The target was a helix-turn-helix transcriptional regulator from Bacillota, possibly a single domain of it.

Target sequence: MIKNIAVPPGATIREQLENRGIPQKEFALRMGMSEKHISSLIGGYVKLDHNTALKLETVLGILAEFWDRFEYLYREQLKYQGESEGK

Starting nanobody, numbered sequentially like the target: EVQLVESGGGLVQPGGSLRLSCVGSGRTLSTSFIGWYRQAPGQEPEFLARIISGGNIYYADSVKGRFTISRDLAKSTVYLQMDYLKPEDTAVYYCNAIDPFRLQQAWGQGTQVTVSS

Predicted starting complex, target first:
Amino acid sequence: MIKNIAVPPGATIREQLENRGIPQKEFALRMGMSEKHISSLIGGYVKLDHNTALKLETVLGILAEFWDRFEYLYREQLKYQGESEGK
Amino acid sequence: EVQLVESGGGLVQPGGSLRLSCVGSGRTLSTSFIGWYRQAPGQEPEFLARIISGGNIYYADSVKGRFTISRDLAKSTVYLQMDYLKPEDTAVYYCNAIDPFRLQQAWGQGTQVTVSS
């Protein structure tokens, strides 16, 4: 059922980069992070902490509070998805 | 509690058009990220398009140039205009709303689109 899908904030980050034509390498530089860290963030494998949210606001112009709350929703959704999939 | 209701699906011939609606009841969509997804039987859900609260729009490559997302915030409605429809567009279409300020996410129940002669 589609409602069991956890939508990560990273999906929106990827969409913004593609829409703006910003390569991940350039984005990593602007964020002050490694490309590996950026890839993990986009994939939802690492937490989007508040410091990252502040950098996202600076680089992408989307409020840090929005990112903080989006991450909270994602992690809550993962609890339901994990229960369904047994992971 | 928030609910999303999709409508506008149906049977259409290849090359035809449909306009889907996603109506939010019990809340405004002004602070929400609204996305459209579709799922055909036996396949993973596919992301199609998103409009975020600031108005930025993104389309998946598979539908870019054929599908158009728009919104009417006064009516709490997001639309998906689908043109040049192909049989491979046959699926159940879902809208999704993510509202971080209200700490809410919702999915609609879906609307069937069938493209067949």
């Amino acid at each position: 059922m589609i409602k069991n899908i956890a939508v990560p904030p990273g999906a929106t980050i990827r969409e913004q980069l593609e829409n703006r034509g910003i390569p991940q390498k350039e984005f990593a530089l602007r964020m002050g992070m490694s490309e590996k860290h950026i890839s993990s963030l986009i994939g939802g494998y690492v937490k989007l902490d508040h410091n990252t949210a502040l950098k996202l606001e600076t680089v992408l112009g989307i409020l840090a509070e929005f990112w903080d709350r989006f991450e909270y929703l994602y992690r809550e959704q993962l609890k339901y998805q994990g229960e369904s999939e047994g992971k | 509690e928030v609910q999303l209701v999709e409508s506008g699906g149906g049977l259409v011939q290849p090359g035809g058009s449909l306009r889907l609606s996603c109506v939010g009841s019990g809340r405004t969509l002004s602070t929400s990220f609204i996305g459209w997804y579709r799922q055909a039987p036996g396949q993973e859900p596919e992301f199609l398009a998103r409009i975020i609260s600031g108005g930025n729009i993104y389309y998946a490559d598979s539908v870019k140039g054929r599908f158009t997302i728009s919104r009417d915030l006064a009516k709490s409605t997001v639309y998906l205009q689908m043109d040049y429809l192909k049989p491979e567009d046959t699926a159940v279409y879902y809208c999704n709303a993510i509202d971080p300020f209200r700490l809410q996410q919702a999915w609609g129940q879906g609307t069937q689109v069938t493209v067949s002669s």

All structures and changes in binding reported here were computed, not measured.

## Mutant 1: R50Y and S53F

Both swaps lay in the binder's CDR2, where Arg50 formed a salt bridge with target Glu15 and Ser53 grazed target Phe66. This variant was predicted to bind far less tightly than the parent, the starting design. No reliable complex emerged. Removing the charge that paired with Glu15 was a plausible cause, although the added bulk at position 53 could have contributed.

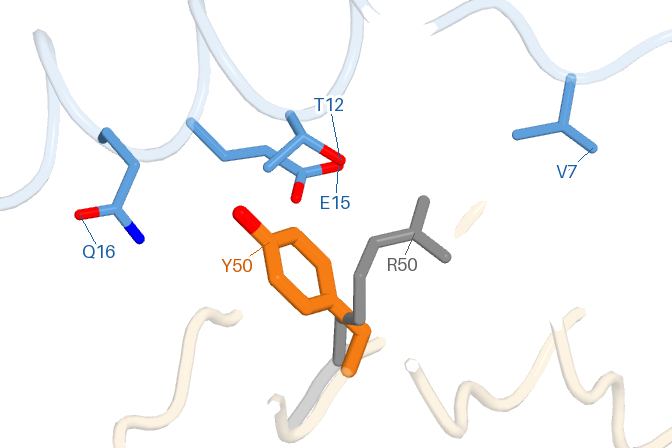
R50Y overlaid on the parent's pose near Thr12 and Glu15, with the old side chain gray, the new one orange and target residues blue. Dashes in these pictures mark polar contacts in a single prediction; some don't hold up in repeat predictions, and the text doesn't count them.

## Mutant 2: F101L

Binder Phe101, in CDR3, packed against target Glu65, Phe66 and Arg69, and its backbone hydrogen-bonded to Arg69. The sequence containing F101L was predicted to bind more loosely. Its placement was uncertain, so contacts could not explain the result. The smaller side chain may have supplied too little packing in this particular parent.

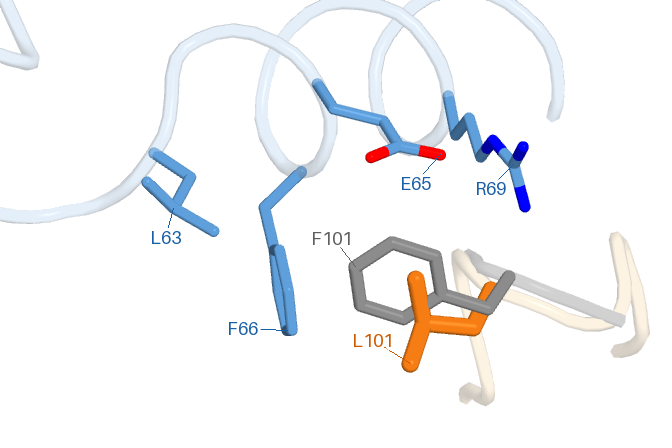
F101L beside target Leu63, Glu65, Phe66 and Arg69.

## Mutant 3: Y58R and F101L

Here F101L, at the Phe66 and Arg69 patch, accompanied a swap of CDR2 Tyr58, which lay against target Glu15 and Glu18 and hydrogen-bonded to the latter. Predicted binding worsened greatly, with no dependable pose. Arginine might have complemented the glutamates, but it lacks tyrosine's flat ring, whose loss possibly compounded the effect of F101L.

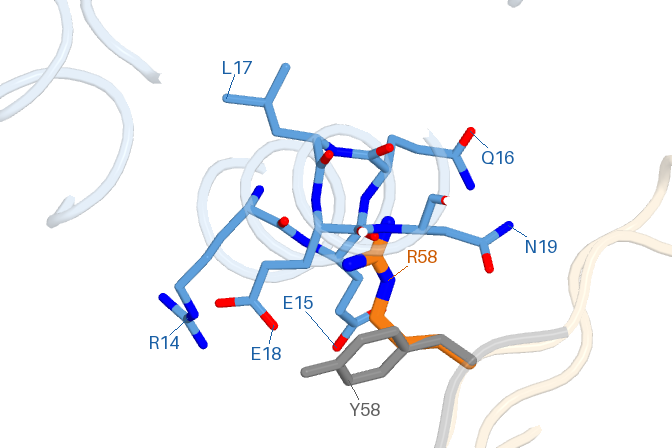
Y58R overlaid on the parent's pose near target Glu15, Glu18 and Asn19.

## Mutant 4: F33H and Y58N

Phe33, in the binder's CDR1, contacted target Thr12, Phe66 and Phe70, while Tyr58 covered Glu15 and Glu18. The computed verdict was much weaker binding. The complex could not be modelled with confidence. Both swaps introduced smaller, more polar side chains, which probably packed less well, but their effects were not separable.

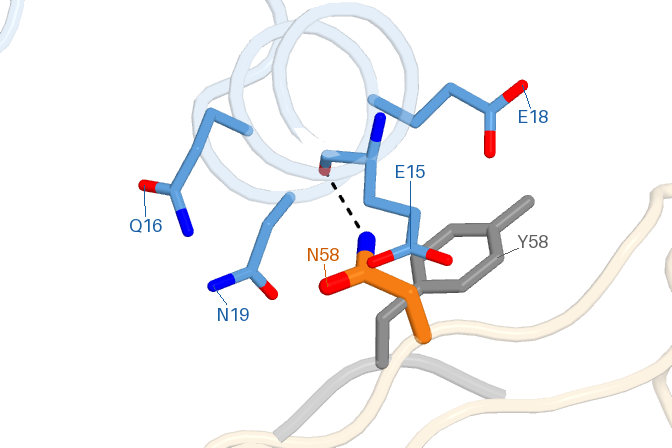
Y58N near target Glu15, Gln16, Glu18 and Asn19.

## Mutant 5: I98Y

Binder Ile98, in CDR3, rested on the hydrophobic target residues Val7 and Phe70. With I98Y, the complex was expected to form far less readily, and no trustworthy pose was obtained. A long, rigid phenol probably fitted poorly into a space suited to compact isoleucine.

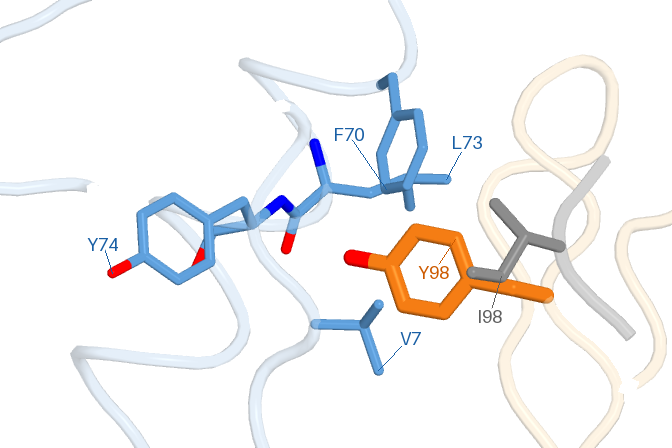
I98Y among target Val7, Phe70, Leu73 and Tyr74.

## Mutant 6: R50T and Y58F

These swaps replaced the binder's Arg50, salt-bridged to target Glu15, and Tyr58, hydrogen-bonded to Glu18. The variant was predicted to bind much less tightly than the parent. Its position on the target was unresolved. Threonine has neither the reach nor the charge of arginine, making R50T the likelier cause, since Y58F removed only a hydroxyl.

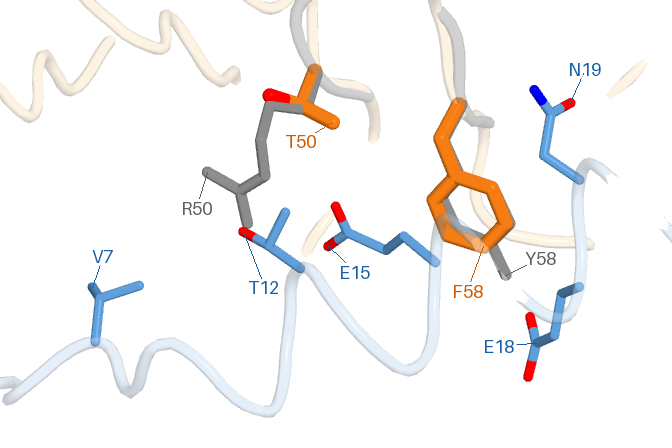
Y58F and R50T overlaid on the parent's pose near target Thr12, Glu15 and Glu18.

## Mutant 7: F33I and Y58F

Y58F was next paired with a swap of binder Phe33, which touched target Thr12, Phe66 and Phe70. This sequence was predicted to bind more tightly and became the parent.

Ile33 retained Phe66 and Phe70 but not Thr12, and Phe58 still packed on Glu15 and Glu18 without the hydrogen bond. Binder Asn56 gained a hydrogen bond to target Gln16, binder Gln105 gained one to the Leu73 backbone, and framework Trp107 reached target Ile5. A smaller hydrophobic residue at 33 may have let the binder settle more closely, although neither swap was tested alone.

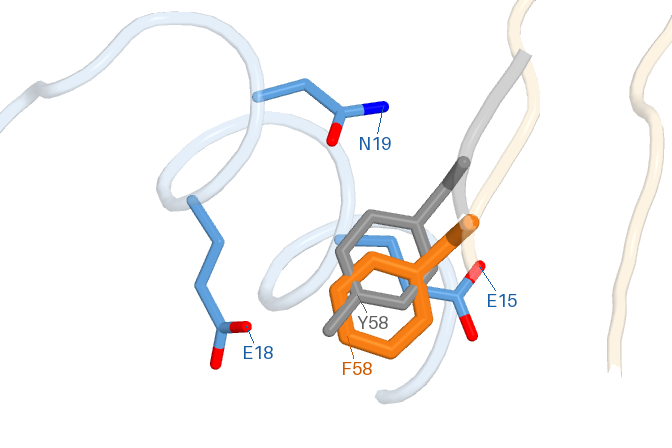
Y58F against target Glu15, Glu18 and Asn19.

## Mutant 8: I57T

Binder Ile57, in CDR2, hydrogen-bonded through its backbone to target Asn19. Predicted binding improved with I57T, and the swap was carried forward.

Thr57 itself made no persistent target contact. Binder Phe58 exchanged Glu18 for Asn19, and framework Tyr37 gained target Ile5, while the Asn56 bond to Gln16 and Trp107 packing on target Lys3 disappeared. These mixed changes did not clearly explain the gain, which may have arisen indirectly through the loop's conformation.

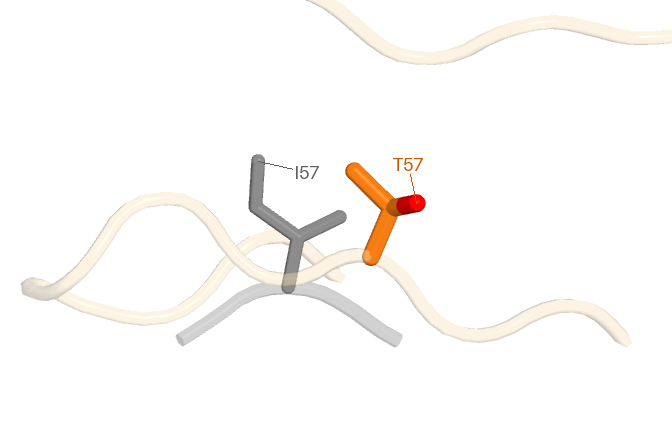
I57T, with no target residue close enough to be drawn.

## Mutant 9: R50Q and F58L

In the new parent, binder Arg50 still paired with target Glu15, and Phe58 lay on Glu15 and Asn19. Computed binding was far worse after the two swaps.

Gln50 only brushed Ala11, Thr12 and Glu15, and Leu58 kept Glu15 alone. Binder Ile52 reached Glu15, and Asn56 and Thr57 engaged Asn19, but Gln105 lost its bond to Leu73. The new contacts apparently could not offset the missing salt bridge and ring.

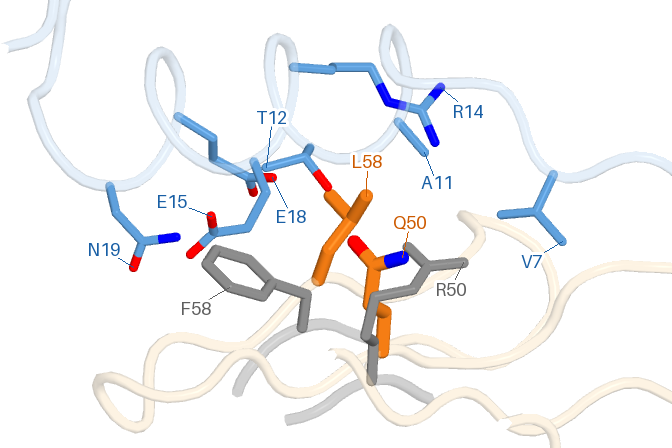
F58L and R50Q near target Ala11, Thr12, Glu15 and Asn19.

## Mutant 10: R50K and D99I

Binder Arg50, the partner of target Glu15, was swapped together with CDR3 Asp99, which had marginal contact with target Leu73. The complex was expected to form much less readily, and no credible arrangement was found. Lysine preserved the charge, so the reach and hydrogen-bonding geometry of arginine may have mattered. D99I could equally have disturbed CDR3.

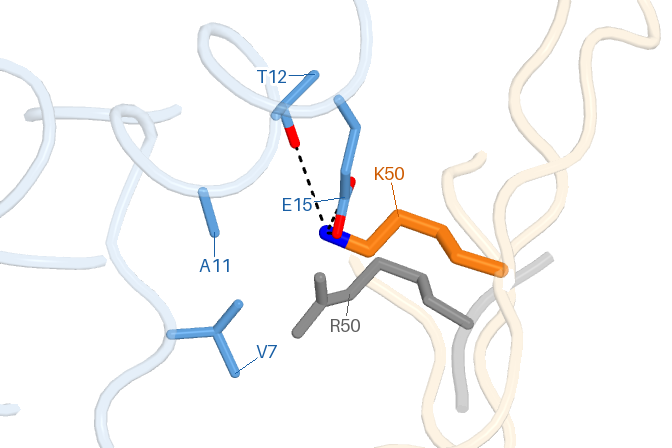
R50K near target Val7, Ala11, Thr12 and Glu15.

## Mutant 11: I98L

Binder Ile98, which packed on target Val7 and Phe70, was replaced by its isomer. The I98L variant was predicted to bind far less tightly than the parent.

Leu98 kept Phe70 but touched Leu73 instead of Val7, and binder Gln105 lost its bond to the Leu73 backbone. Together with I98Y, this suggested that the site selected for isoleucine's β-branched shape, and that hydrophobicity alone was insufficient.

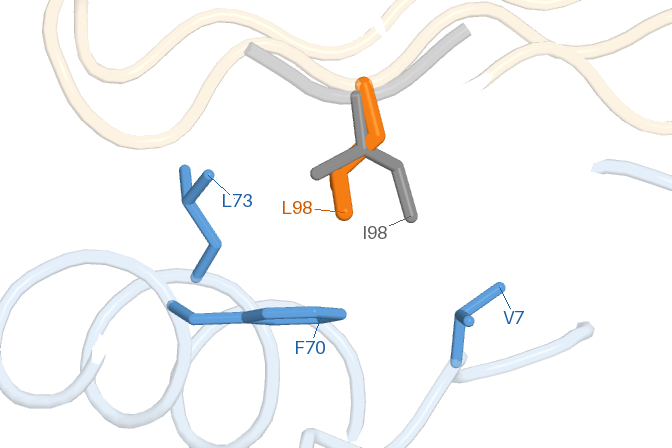
I98L among target Val7, Phe70 and Leu73.

## Mutant 12: R50I

This swap changed only binder Arg50, the salt-bridge partner of target Glu15. The sequence containing R50I was predicted to bind much more loosely and yielded no well-defined complex. A short hydrocarbon side chain presumably left the glutamate without a compensating charge. This isolated swap supported the view that losing arginine had also harmed the earlier double mutants.

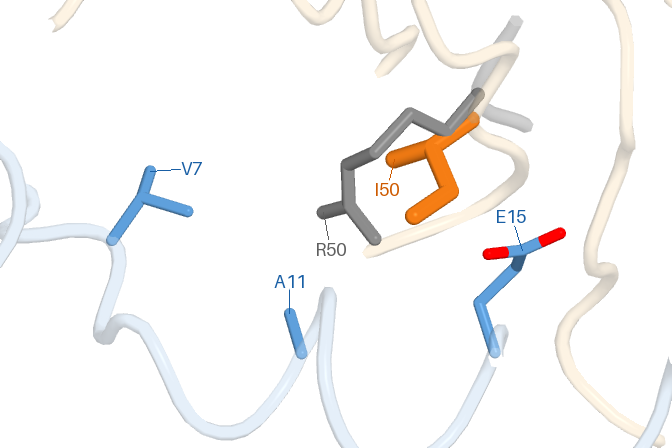
R50I near target Val7, Ala11 and Glu15.

## Mutant 13: I33R and F58L

Binder Ile33 sat against target Phe66 and Phe70, and Phe58 against Glu15 and Asn19. With both replaced, predicted binding declined sharply.

The pose shifted. Arg33 left the phenylalanines for a salt bridge with Glu15, which binder Ile52 also touched, and Leu58 had no stable contact. In CDR3, Pro100 lost target Arg69, and Phe101 lost Leu63 and Glu65. The new charge pair seemed a poor exchange for this packing, although F58L may have shared responsibility.

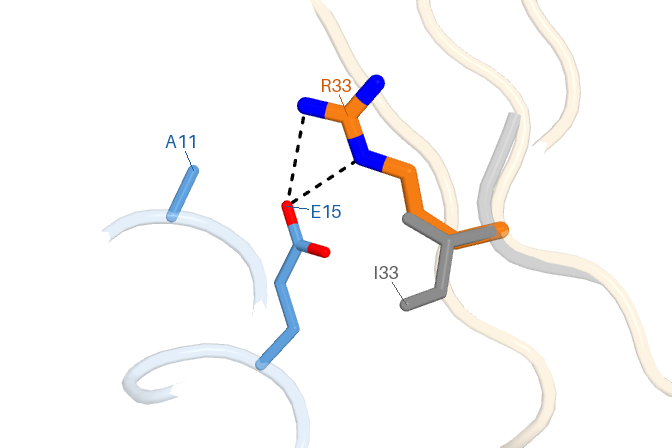
I33R near target Ala11 and Glu15, with the parent overlaid on the new pose.

## Mutant 14: F101L and Q104L

Both swaps lay in the binder's CDR3. Phe101 now packed on target Leu63, Glu65 and Phe66, while Gln104 skimmed Leu73. The computed verdict was improved binding, and this mutant became the parent.

Leu101 gave up Leu63 but kept Glu65, Phe66 and the backbone hydrogen bond to Arg69. Leu104 remained peripheral, and binder Gln105 lost its bond to Leu73, so the contacts did not account for the gain. Because F101L alone had weakened predicted binding in the starting design, its effect probably depended on Q104L or on the swaps adopted since.

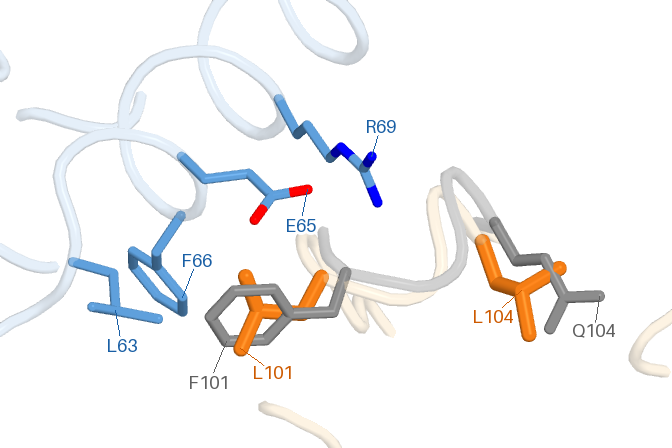
F101L and Q104L, shown with target Leu63, Glu65, Phe66 and Arg69.

## Mutant 15: N56L and F58L

In the binder's CDR2, Asn56 packed against and hydrogen-bonded to target Asn19, and Phe58 spanned Glu15 and Asn19. After these swaps, the complex was expected to form far less readily.

Leu56 still touched Asn19, but its side chain could not hydrogen-bond, and Leu58 retained only Glu15. Binder Gln105 gained a hydrogen bond to target Gln77. A weaker hold on Asn19 was the likely cost. Every mutant carrying F58L had fared badly, though always with a second swap.

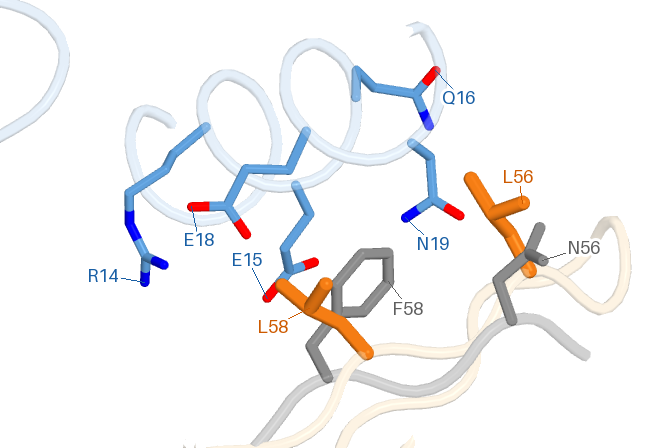
F58L and N56L near target Glu15, Glu18 and Asn19.

## Mutant 16: L101W

Binder Leu101 contacted target Glu65 and Phe66, with a backbone hydrogen bond to Arg69. The L101W variant was predicted to bind about as tightly as the parent, which was retained.

Trp101 preserved these contacts and added Leu63. In the framework, Gln39 engaged target Ile2 and the Lys3 backbone, and Tyr94 reached Met1, but binder Leu103 lost target Tyr72 and Leu73. The site evidently had room for a large ring, with gains and losses perhaps cancelling.

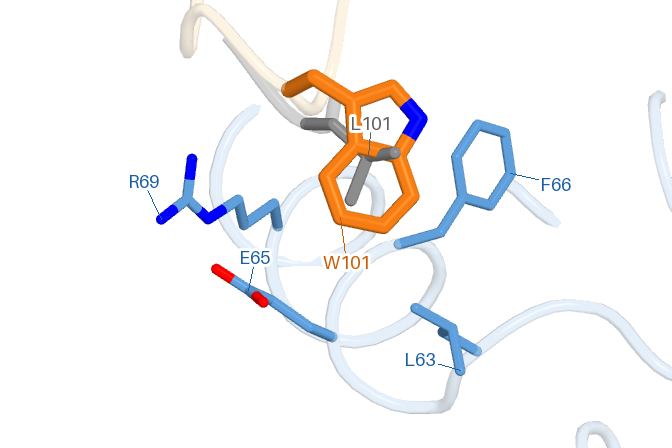
L101W beside target Leu63, Glu65, Phe66 and Arg69.

## Mutant 17: S53G

Ser53, in the binder's CDR2, had no lasting target contact in this parent. The sequence containing S53G bound with essentially unchanged predicted tightness and was not adopted. Gly53 also stayed clear of the target, while binder Tyr94 gained target Met1. The serine side chain probably contributed little.

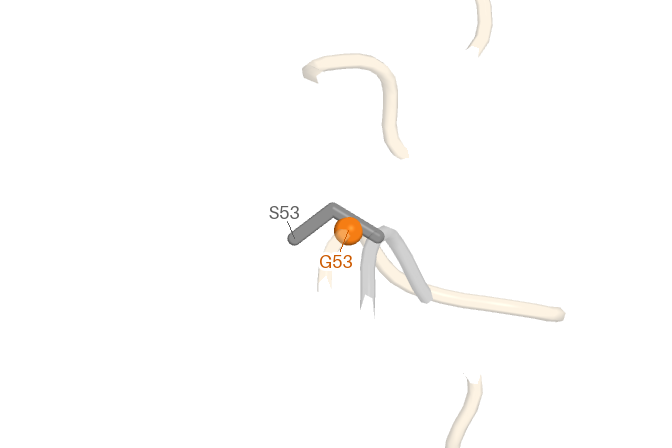
S53G, with no target residue near enough to be shown.

## Mutant 18: T28I

Binder Thr28, in CDR1, made no regular contact with the target. Predicted binding held about steady with T28I, and the parent was kept. Ile28 likewise found no partner, and binder Leu103 lost target Leu73. The added hydrophobic surface presumably lay too far from the interface to help.

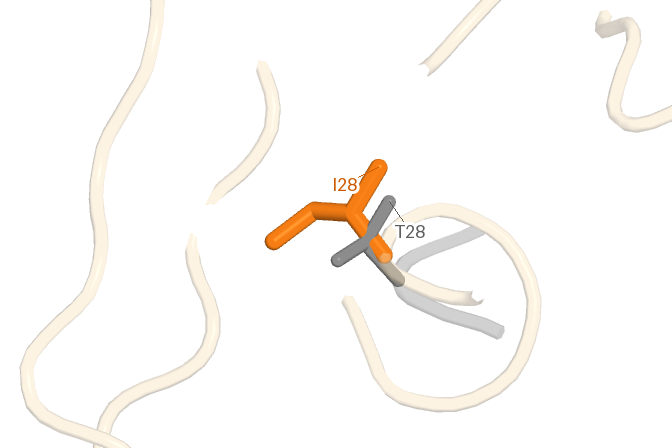
T28I, with no target residue within drawing range.

## Final design and target preferences

The best design was mutant 14, carrying F33I, I57T, Y58F, F101L and Q104L. It had a confidently modelled interface and was predicted to bind far better than the starting nanobody.

Final sequence: EVQLVESGGGLVQPGGSLRLSCVGSGRTLSTSIIGWYRQAPGQEPEFLARIISGGNTFYADSVKGRFTISRDLAKSTVYLQMDYLKPEDTAVYYCNAIDPLRLLQAWGQGTQVTVSS

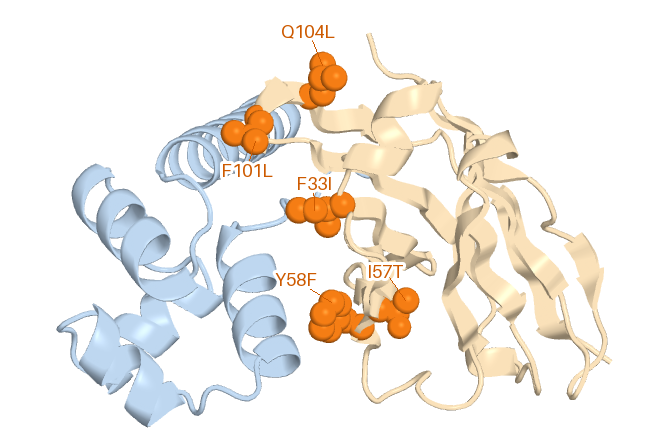
The final complex, with the target pale blue, the binder pale orange and side chains differing from the start as orange spheres.

The predictions favored a binder that combined a charge pair with closely fitted hydrophobic packing. On the target's polar side, Glu15 was best served by arginine at binder position 50, and every mutant that replaced it did far worse. An aromatic ring at 58 covered Glu15 and Asn19 without needing a hydroxyl, and Asn56 supplied a hydrogen bond to Asn19. Threonine was preferred to isoleucine at 57, probably indirectly.

On the hydrophobic side, target Val7, Phe66 and Phe70 were met by binder Ile33, Ile98 and Pro100, with isoleucine strongly favored at 98. Position 101 packed on Glu65 and Phe66 and bonded to Arg69 through its backbone, accepting leucine or tryptophan in the final background. Binder Leu103 covered Arg69, Tyr72 and Leu73, while framework Tyr37, Pro45, Tyr94 and Trp107 held the target's N-terminal segment.

The predictions argued against replacing Arg50 or reshaping Ile98. On the weaker evidence of paired swaps, they also disfavored polar or charged residues at 33, non-aromatic residues at 58 and leucine at 56. The single swaps at 28 and 53, which lacked steady target contacts, offered no predicted benefit.